# Substitutions in a minibinder against a Prevotella TM2 domain protein

The starting design is a 64-residue minibinder that lays two helices across a largely helical surface of its target, a TM2 domain protein from Prevotella.

Target sequence: MDAQSIDQLMMLNGNKLPMEALQEVRNMLEGMDAQTARIRFAVMKDPLIALILSIFAGTLGVDRIYVGDIGLGVLKLITCGGFFIWYLYDLFVIMDKAREKNYWLLKTGVDC

Starting design: GLGKLLRVLRANISAARTADAARRIALRIAEEGDEESVERAERLVRRINELSVRRMLEAVREAA

A model of the two together, with the target as the first chain:
Amino acid sequence: MDAQSIDQLMMLNGNKLPMEALQEVRNMLEGMDAQTARIRFAVMKDPLIALILSIFAGTLGVDRIYVGDIGLGVLKLITCGGFFIWYLYDLFVIMDKAREKNYWLLKTGVDC
Amino acid sequence: GLGKLLRVLRANISAARTADAARRIALRIAEEGDEESVERAERLVRRINELSVRRMLEAVREAA
């Protein structure tokens, strides 16, 4: 891809990726086809939506199910958000978990 | 009740699996390289993601 297209994608979607990986991501996009990049960014999970789900439905594990951690979501539900300790912990970390999943998706092309 | 929680769990897993299936299809279409197909896949994924999130929240609201 050209640098201008990479800049546009990073400007629109950089918040969906770990901050420490942004330079590595730019390097990957230089060798990536524009169509492939568009789809990989389009399928990314939104860290803000994950946070909203954590706030409103986090004790039910919906936030973890959204980011793809279905087993942890079920465990979180049956423990009632781990007596709120797990719920509170996820309020601080769920966005970063979503960003990590997005990073691996972009790197591998496989949605786990 | 317990039945409501199981319905919420089932609905959310179903919504997540549907969205994951759409994502896998879209990633495969990206490998084909057809511009028109890629644009359609992008729009489809965005719509499915929106509906999946709404379905998750609605299931939670019904259980509350």

The interface is mostly nonpolar, with salt bridges from binder Asp20 and Glu42 to target Lys45 and Arg38, respectively. All structures and binding outcomes here are computed, not measured. Each trial modifies the parent sequence, meaning the best design so far.

## Trial 1: Leu27 to Glu

Leu27, in the binder's first helix, rests against target Arg40, Val43 and Leu105. The Glu27 variant is predicted to be a weaker binder than the parent sequence. It cannot be placed reliably on the target; losing a nonpolar contact is a plausible cause.

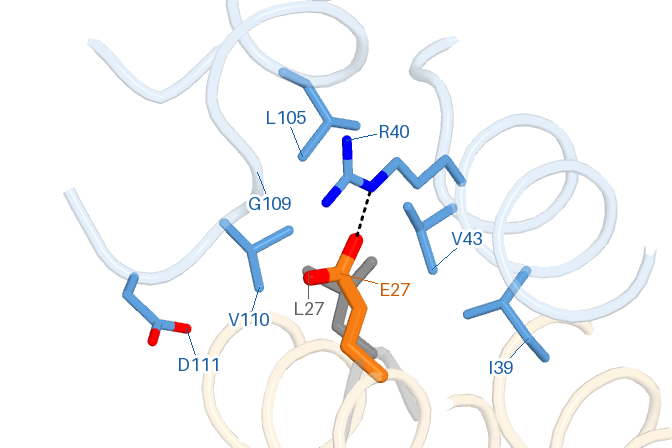
Leu27 (gray) to Glu (orange), with target residues including Arg40, Val43 and Leu105 in blue. Only one of the repeated predictions is pictured each time, with dashes for its possible hydrogen bonds; the text follows the consensus of the predictions, so the two can differ.

## Trial 2: Arg61 to Glu

Arg61, in the second helix, has no lasting target contact. With Glu there, the binder's modelled hold is unchanged. Glu61 also stays clear, which probably makes the charge reversal harmless.

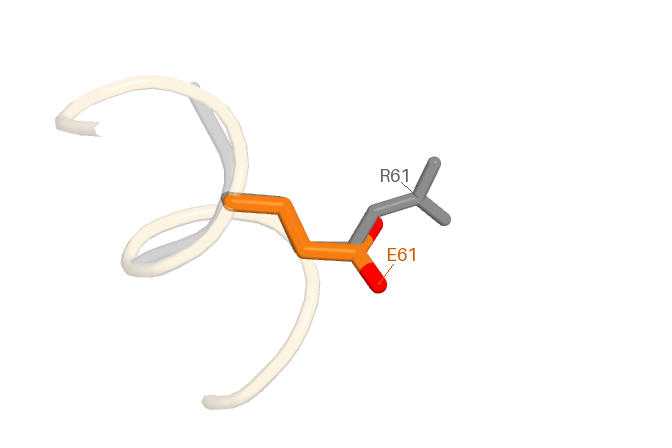
Arg61 to Glu, with no target residue near enough to draw.

## Trial 3: Ala41 to Val

Ala41, in the second helix, grazes target Ile39. Changing it to Val has no net effect on predicted binding. The larger side chain still only brushes Ile39.

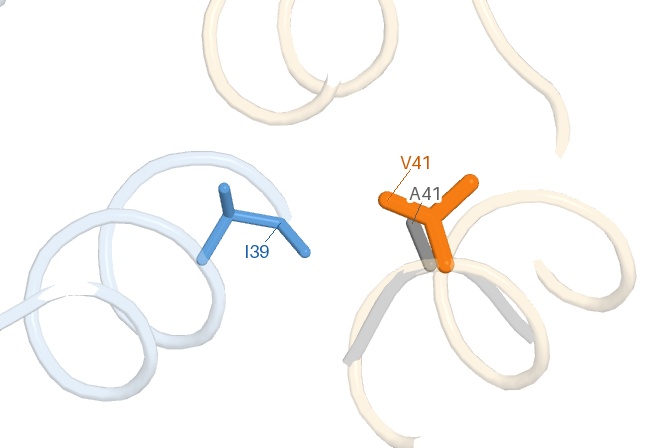
Ala41 to Val beside target Ile39.

## Trial 4: Asn49 to Tyr

Asn49, in the second helix, just reaches target Ala42. The computed effect of Tyr is neutral. Tyr49 lies against target Val43 and Lys45 and hydrogen-bonds to the Val43 backbone; why these additions bring no gain is unclear.

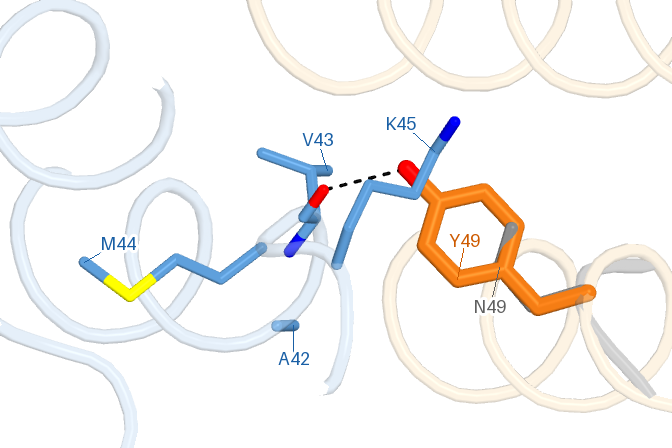
Asn49 to Tyr, with target Ala42, Val43 and Lys45.

## Trial 5: Asn12 to Ala

Asn12, in the first helix, touches target Val62. With Ala, the interface is predicted to become stronger. Ala12 meets both Val62 and Ile65 of the target, a nonpolar patch that likely suits a methyl group better than a polar amide. Binder Arg23 meanwhile loses its packing against target Asp111. Ala12 joins the parent sequence.

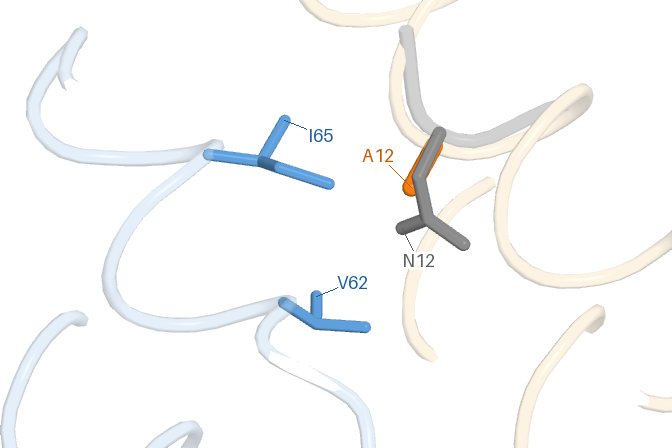
Asn12 to Ala, with target Val62 and Ile65.

## Trial 6: Arg23 to His

Arg23, in the first helix, leans on target Val43, hydrogen-bonds to its backbone and forms a salt bridge with target Asp111, but lies near the target's positive Lys45. Given His, the variant is expected to far surpass the parent sequence in binding.

His23 keeps the Val43 packing and hydrogen-bonds to Asp111. A compact, mostly uncharged ring probably satisfies that carboxylate without repelling Lys45. Binder Leu27 also gains target Ile39, and binder Asn49 hydrogen-bonds to the backbone of target Ala42, while binder Glu42 loses its Ala42 contact. His23 is carried forward.

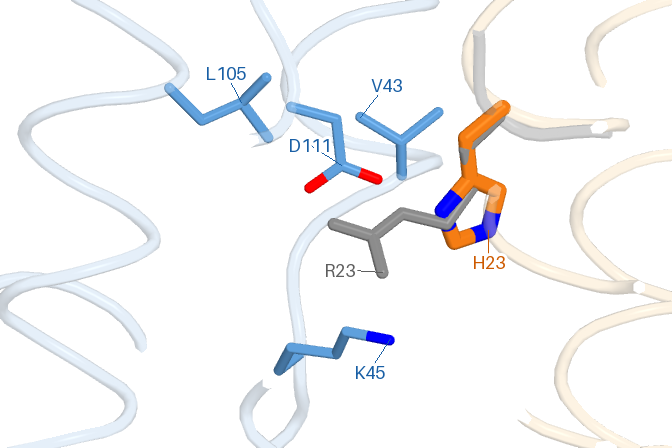
Arg23 to His, with target Val43, Lys45 and Asp111.

## Trial 7: Ile13 to Tyr and Glu42 to Thr

Ile13, in the first helix, sits against target Ile65 and Ile70. Glu42, in the second, touches target Ile39 and pairs with target Arg38. The double variant is predicted to be a much weaker binder than the parent sequence. Tyr13 retains only Ile70, Thr42 loses the salt bridge and merely skims the surface, and binder Leu27 leaves Ile39. Either substitution, or both, could be responsible.

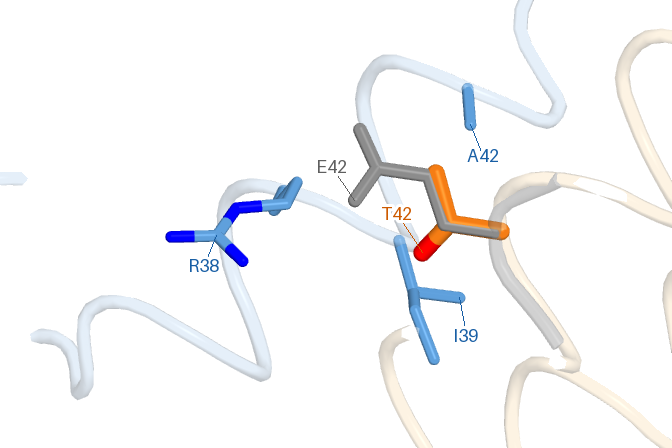
Glu42 to Thr, with target Arg38, Ile39 and Ala42.

## Trial 8: His23 to Gln and Leu27 to Glu

His23 engages target Val43 and Asp111, while Leu27 lies on target Ile39 and Arg40. With both replaced, the modelled hold loosens sharply. Gln23 keeps Val43 but lacks the Asp111 hydrogen bond. Glu27 forms a salt bridge with Arg40 and touches target Val110, giving up Ile39. Since Glu27 also fares poorly alone, charge pairing seems an inadequate replacement for leucine's packing; the share due to Gln23 is unknown.

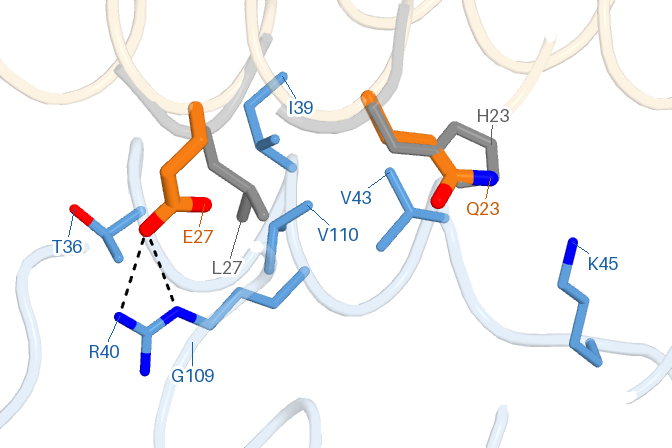
His23 to Gln and Leu27 to Glu, with target Ile39, Arg40, Val43 and Val110.

## Trial 9: Ser37 to Glu

Ser37, in the second helix, makes no persistent contact with the target. Substituting Glu brings no net change in predicted binding, presumably because it finds no partner either.

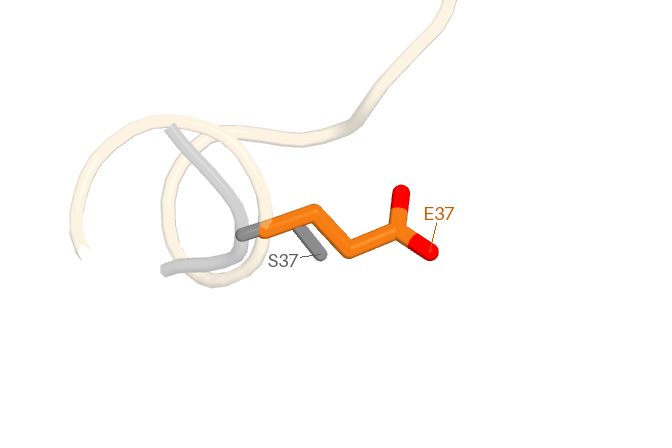
Ser37 to Glu, with no target residue close enough to show.

## Trial 10: Ala16 to Phe

Ala16, in the first helix, lightly touches target Ile65. The predicted effect of Phe on binding is neutral. The ring reaches target Ile65, Gly68 and Ile70, but binder Leu5 loses target Leu77, so gain and loss may cancel.

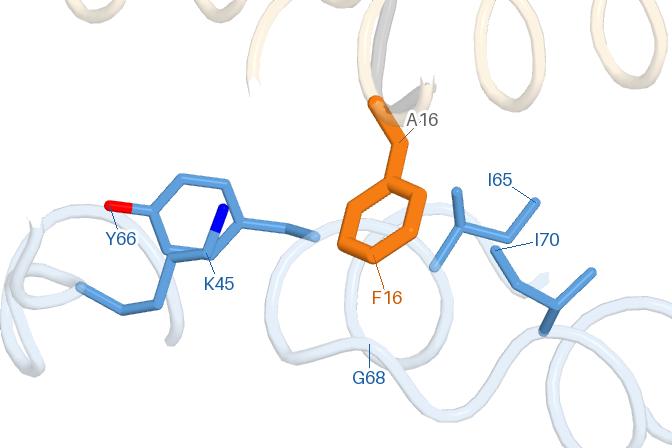
Ala16 to Phe, with target Ile65, Gly68 and Ile70.

## Trial 11: Ala30 to Ile and Gly33 to Arg

Ala30, in the first helix, abuts target Ile39, and Gly33, in the binder's loop, grazes target Gln35. Under these substitutions, the interface is predicted to become much weaker. No dependable bound arrangement emerges. Crowding at Ile39 or loss of glycine's flexibility could explain this, but the two are not separated.

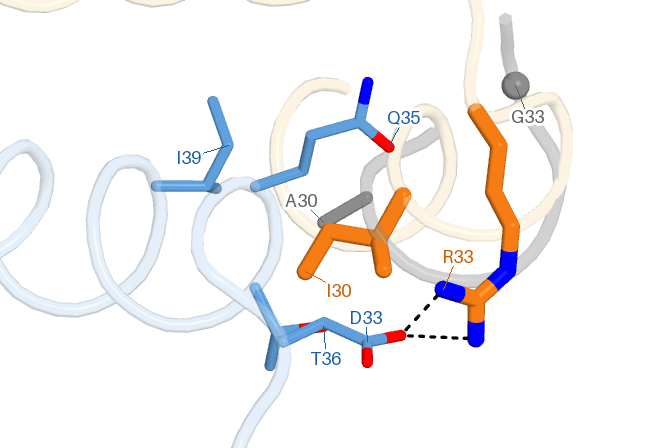
Ala30 to Ile and Gly33 to Arg, with target Gln35, Thr36 and Ile39.

## Trial 12: Glu42 to Tyr

Glu42 lies along target Arg38 and Ile39, forming a salt bridge with the former. Given Tyr, the variant is expected to equal the parent sequence in binding. Tyr42 covers both residues and target Ala42, while binder Glu39 takes over the salt bridge, which may compensate. Binder Leu5 loses target Leu77.

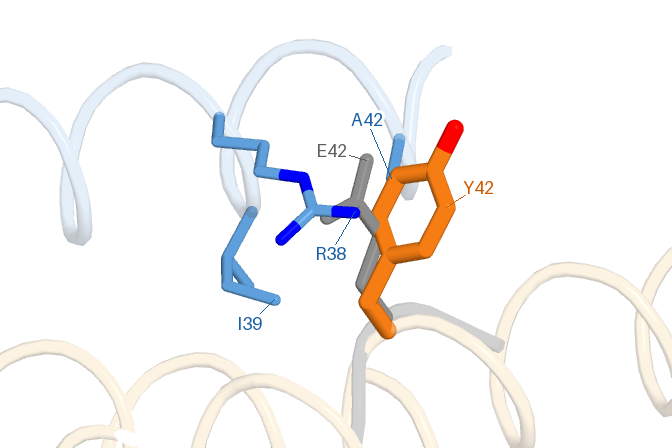
Glu42 to Tyr, with target Arg38, Ile39 and Ala42.

## Trial 13: Gly1 to Ser and Asp20 to Leu

The binder's terminal Gly1 has no stable target contact. Asp20, in the first helix, pairs with target Lys45 but sits near the target's negative Asp111. This variant is predicted to be a stronger binder than the parent sequence.

Leu20 settles against target Asp111 and Cys112, and binder Arg24 gains a hydrogen bond to the Asp111 backbone. Ser1 remains unengaged. Added packing and relief of repulsion may outweigh the lost salt bridge, although neither substitution is tested alone. Both are carried forward.

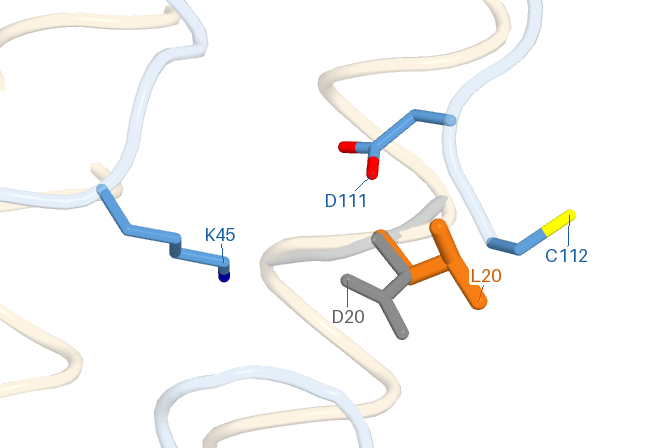
Asp20 to Leu, with target Lys45, Asp111 and Cys112.

## Trial 14: His23 to Arg

His23 now nestles against target Val43 and Asp111, hydrogen-bonding to the latter. With Arg restored, the computed hold loosens greatly. Arg23 forms a salt bridge with Asp111 but again brings positive charge near target Lys45. Binder Val45 and Asn49 lose their contacts with target Ala42, and binder Leu5 loses target Leu77, suggesting that arginine's charge or length disturbs the wider fit.

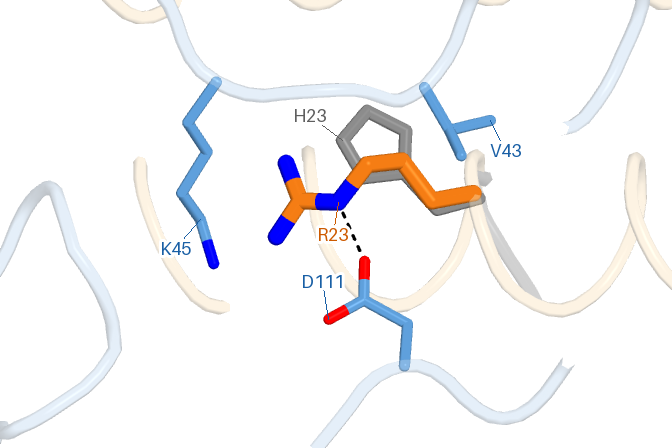
His23 to Arg, with target Val43, Lys45 and Asp111.

## Trial 15: Ile25 to Asp

Ile25, in the first helix, does not consistently touch the target. Changing it to Asp has no net effect on modelled binding, probably because Asp25 also lies outside the interface.

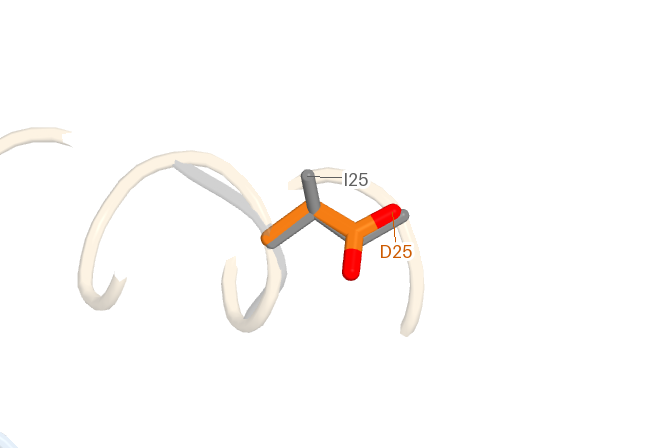
Ile25 to Asp, with no target residue within drawing range.

## Trial 16: Ala30 to Arg and Glu42 to Ile

Ala30 contacts target Ile39, and Glu42 pairs with target Arg38. The predicted effect of replacing both is strongly negative. The variant's placement is too uncertain to read contacts from. Arg30 may be too bulky, and Ile42 cannot form a salt bridge, but neither can be singled out.

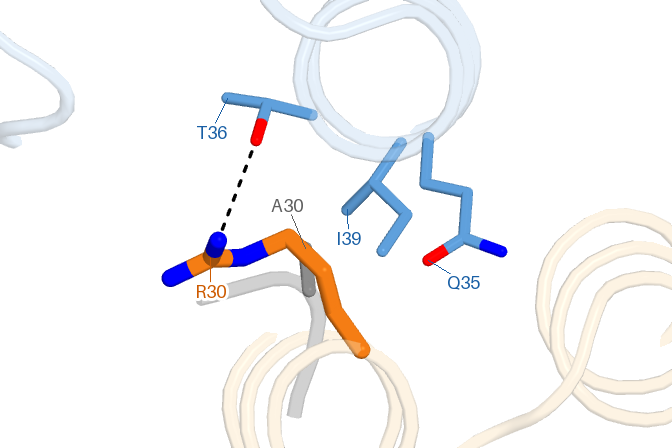
Ala30 to Arg, with target Gln35, Thr36 and Ile39.

## The final design

The best design comes from trial 13 and carries Gly1 to Ser, Asn12 to Ala, Asp20 to Leu and Arg23 to His. It is predicted to bind far better than the starting design, with a confidently modelled interface.

Final sequence: SLGKLLRVLRAAISAARTALAAHRIALRIAEEGDEESVERAERLVRRINELSVRRMLEAVREAA

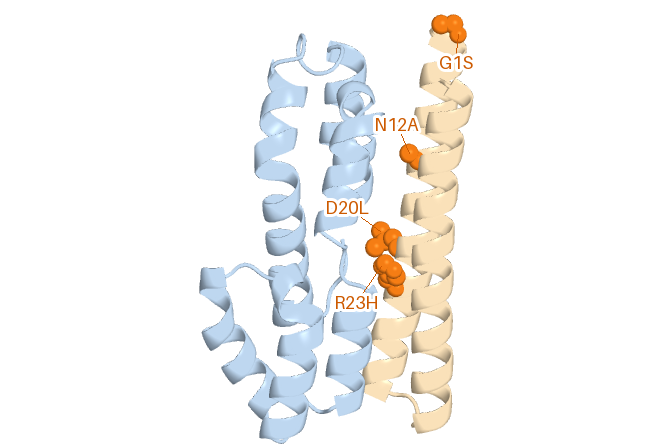
The final complex, with the target pale blue, the binder pale orange and the substituted side chains as orange spheres.

## What this target wants from a binder

The predictions favor a broad nonpolar face. On the first helix, Leu5 and Leu9 meet target Leu77, Ala12 and Ile13 cover target Val62, Ile65 and Ile70, and Leu27 and Ala30 meet target Ile39. On the second, Val38, Val45, Val53, Met56, Leu57 and Val60 extend that face, though no trial varies them. Position 12 does better with small, nonpolar Ala than with Asn, and position 27 with Leu than with Glu.

Near the target's oppositely charged Lys45 and Asp111, the predictions favor largely neutral side chains: a hydrogen-bonding His at binder position 23 and, less certainly, Leu at 20. Target Arg38 appears to welcome an acidic partner, supplied by binder Glu42 or Glu39.

The models argue against Arg23 and Glu27. Bulky residues at 30 and Tyr at 13 are also suspect, though tested only alongside other substitutions. Extra aromatic contacts at 16 or 49 bring no predicted gain, nor do acidic residues outside the interface at 25, 37 or 61.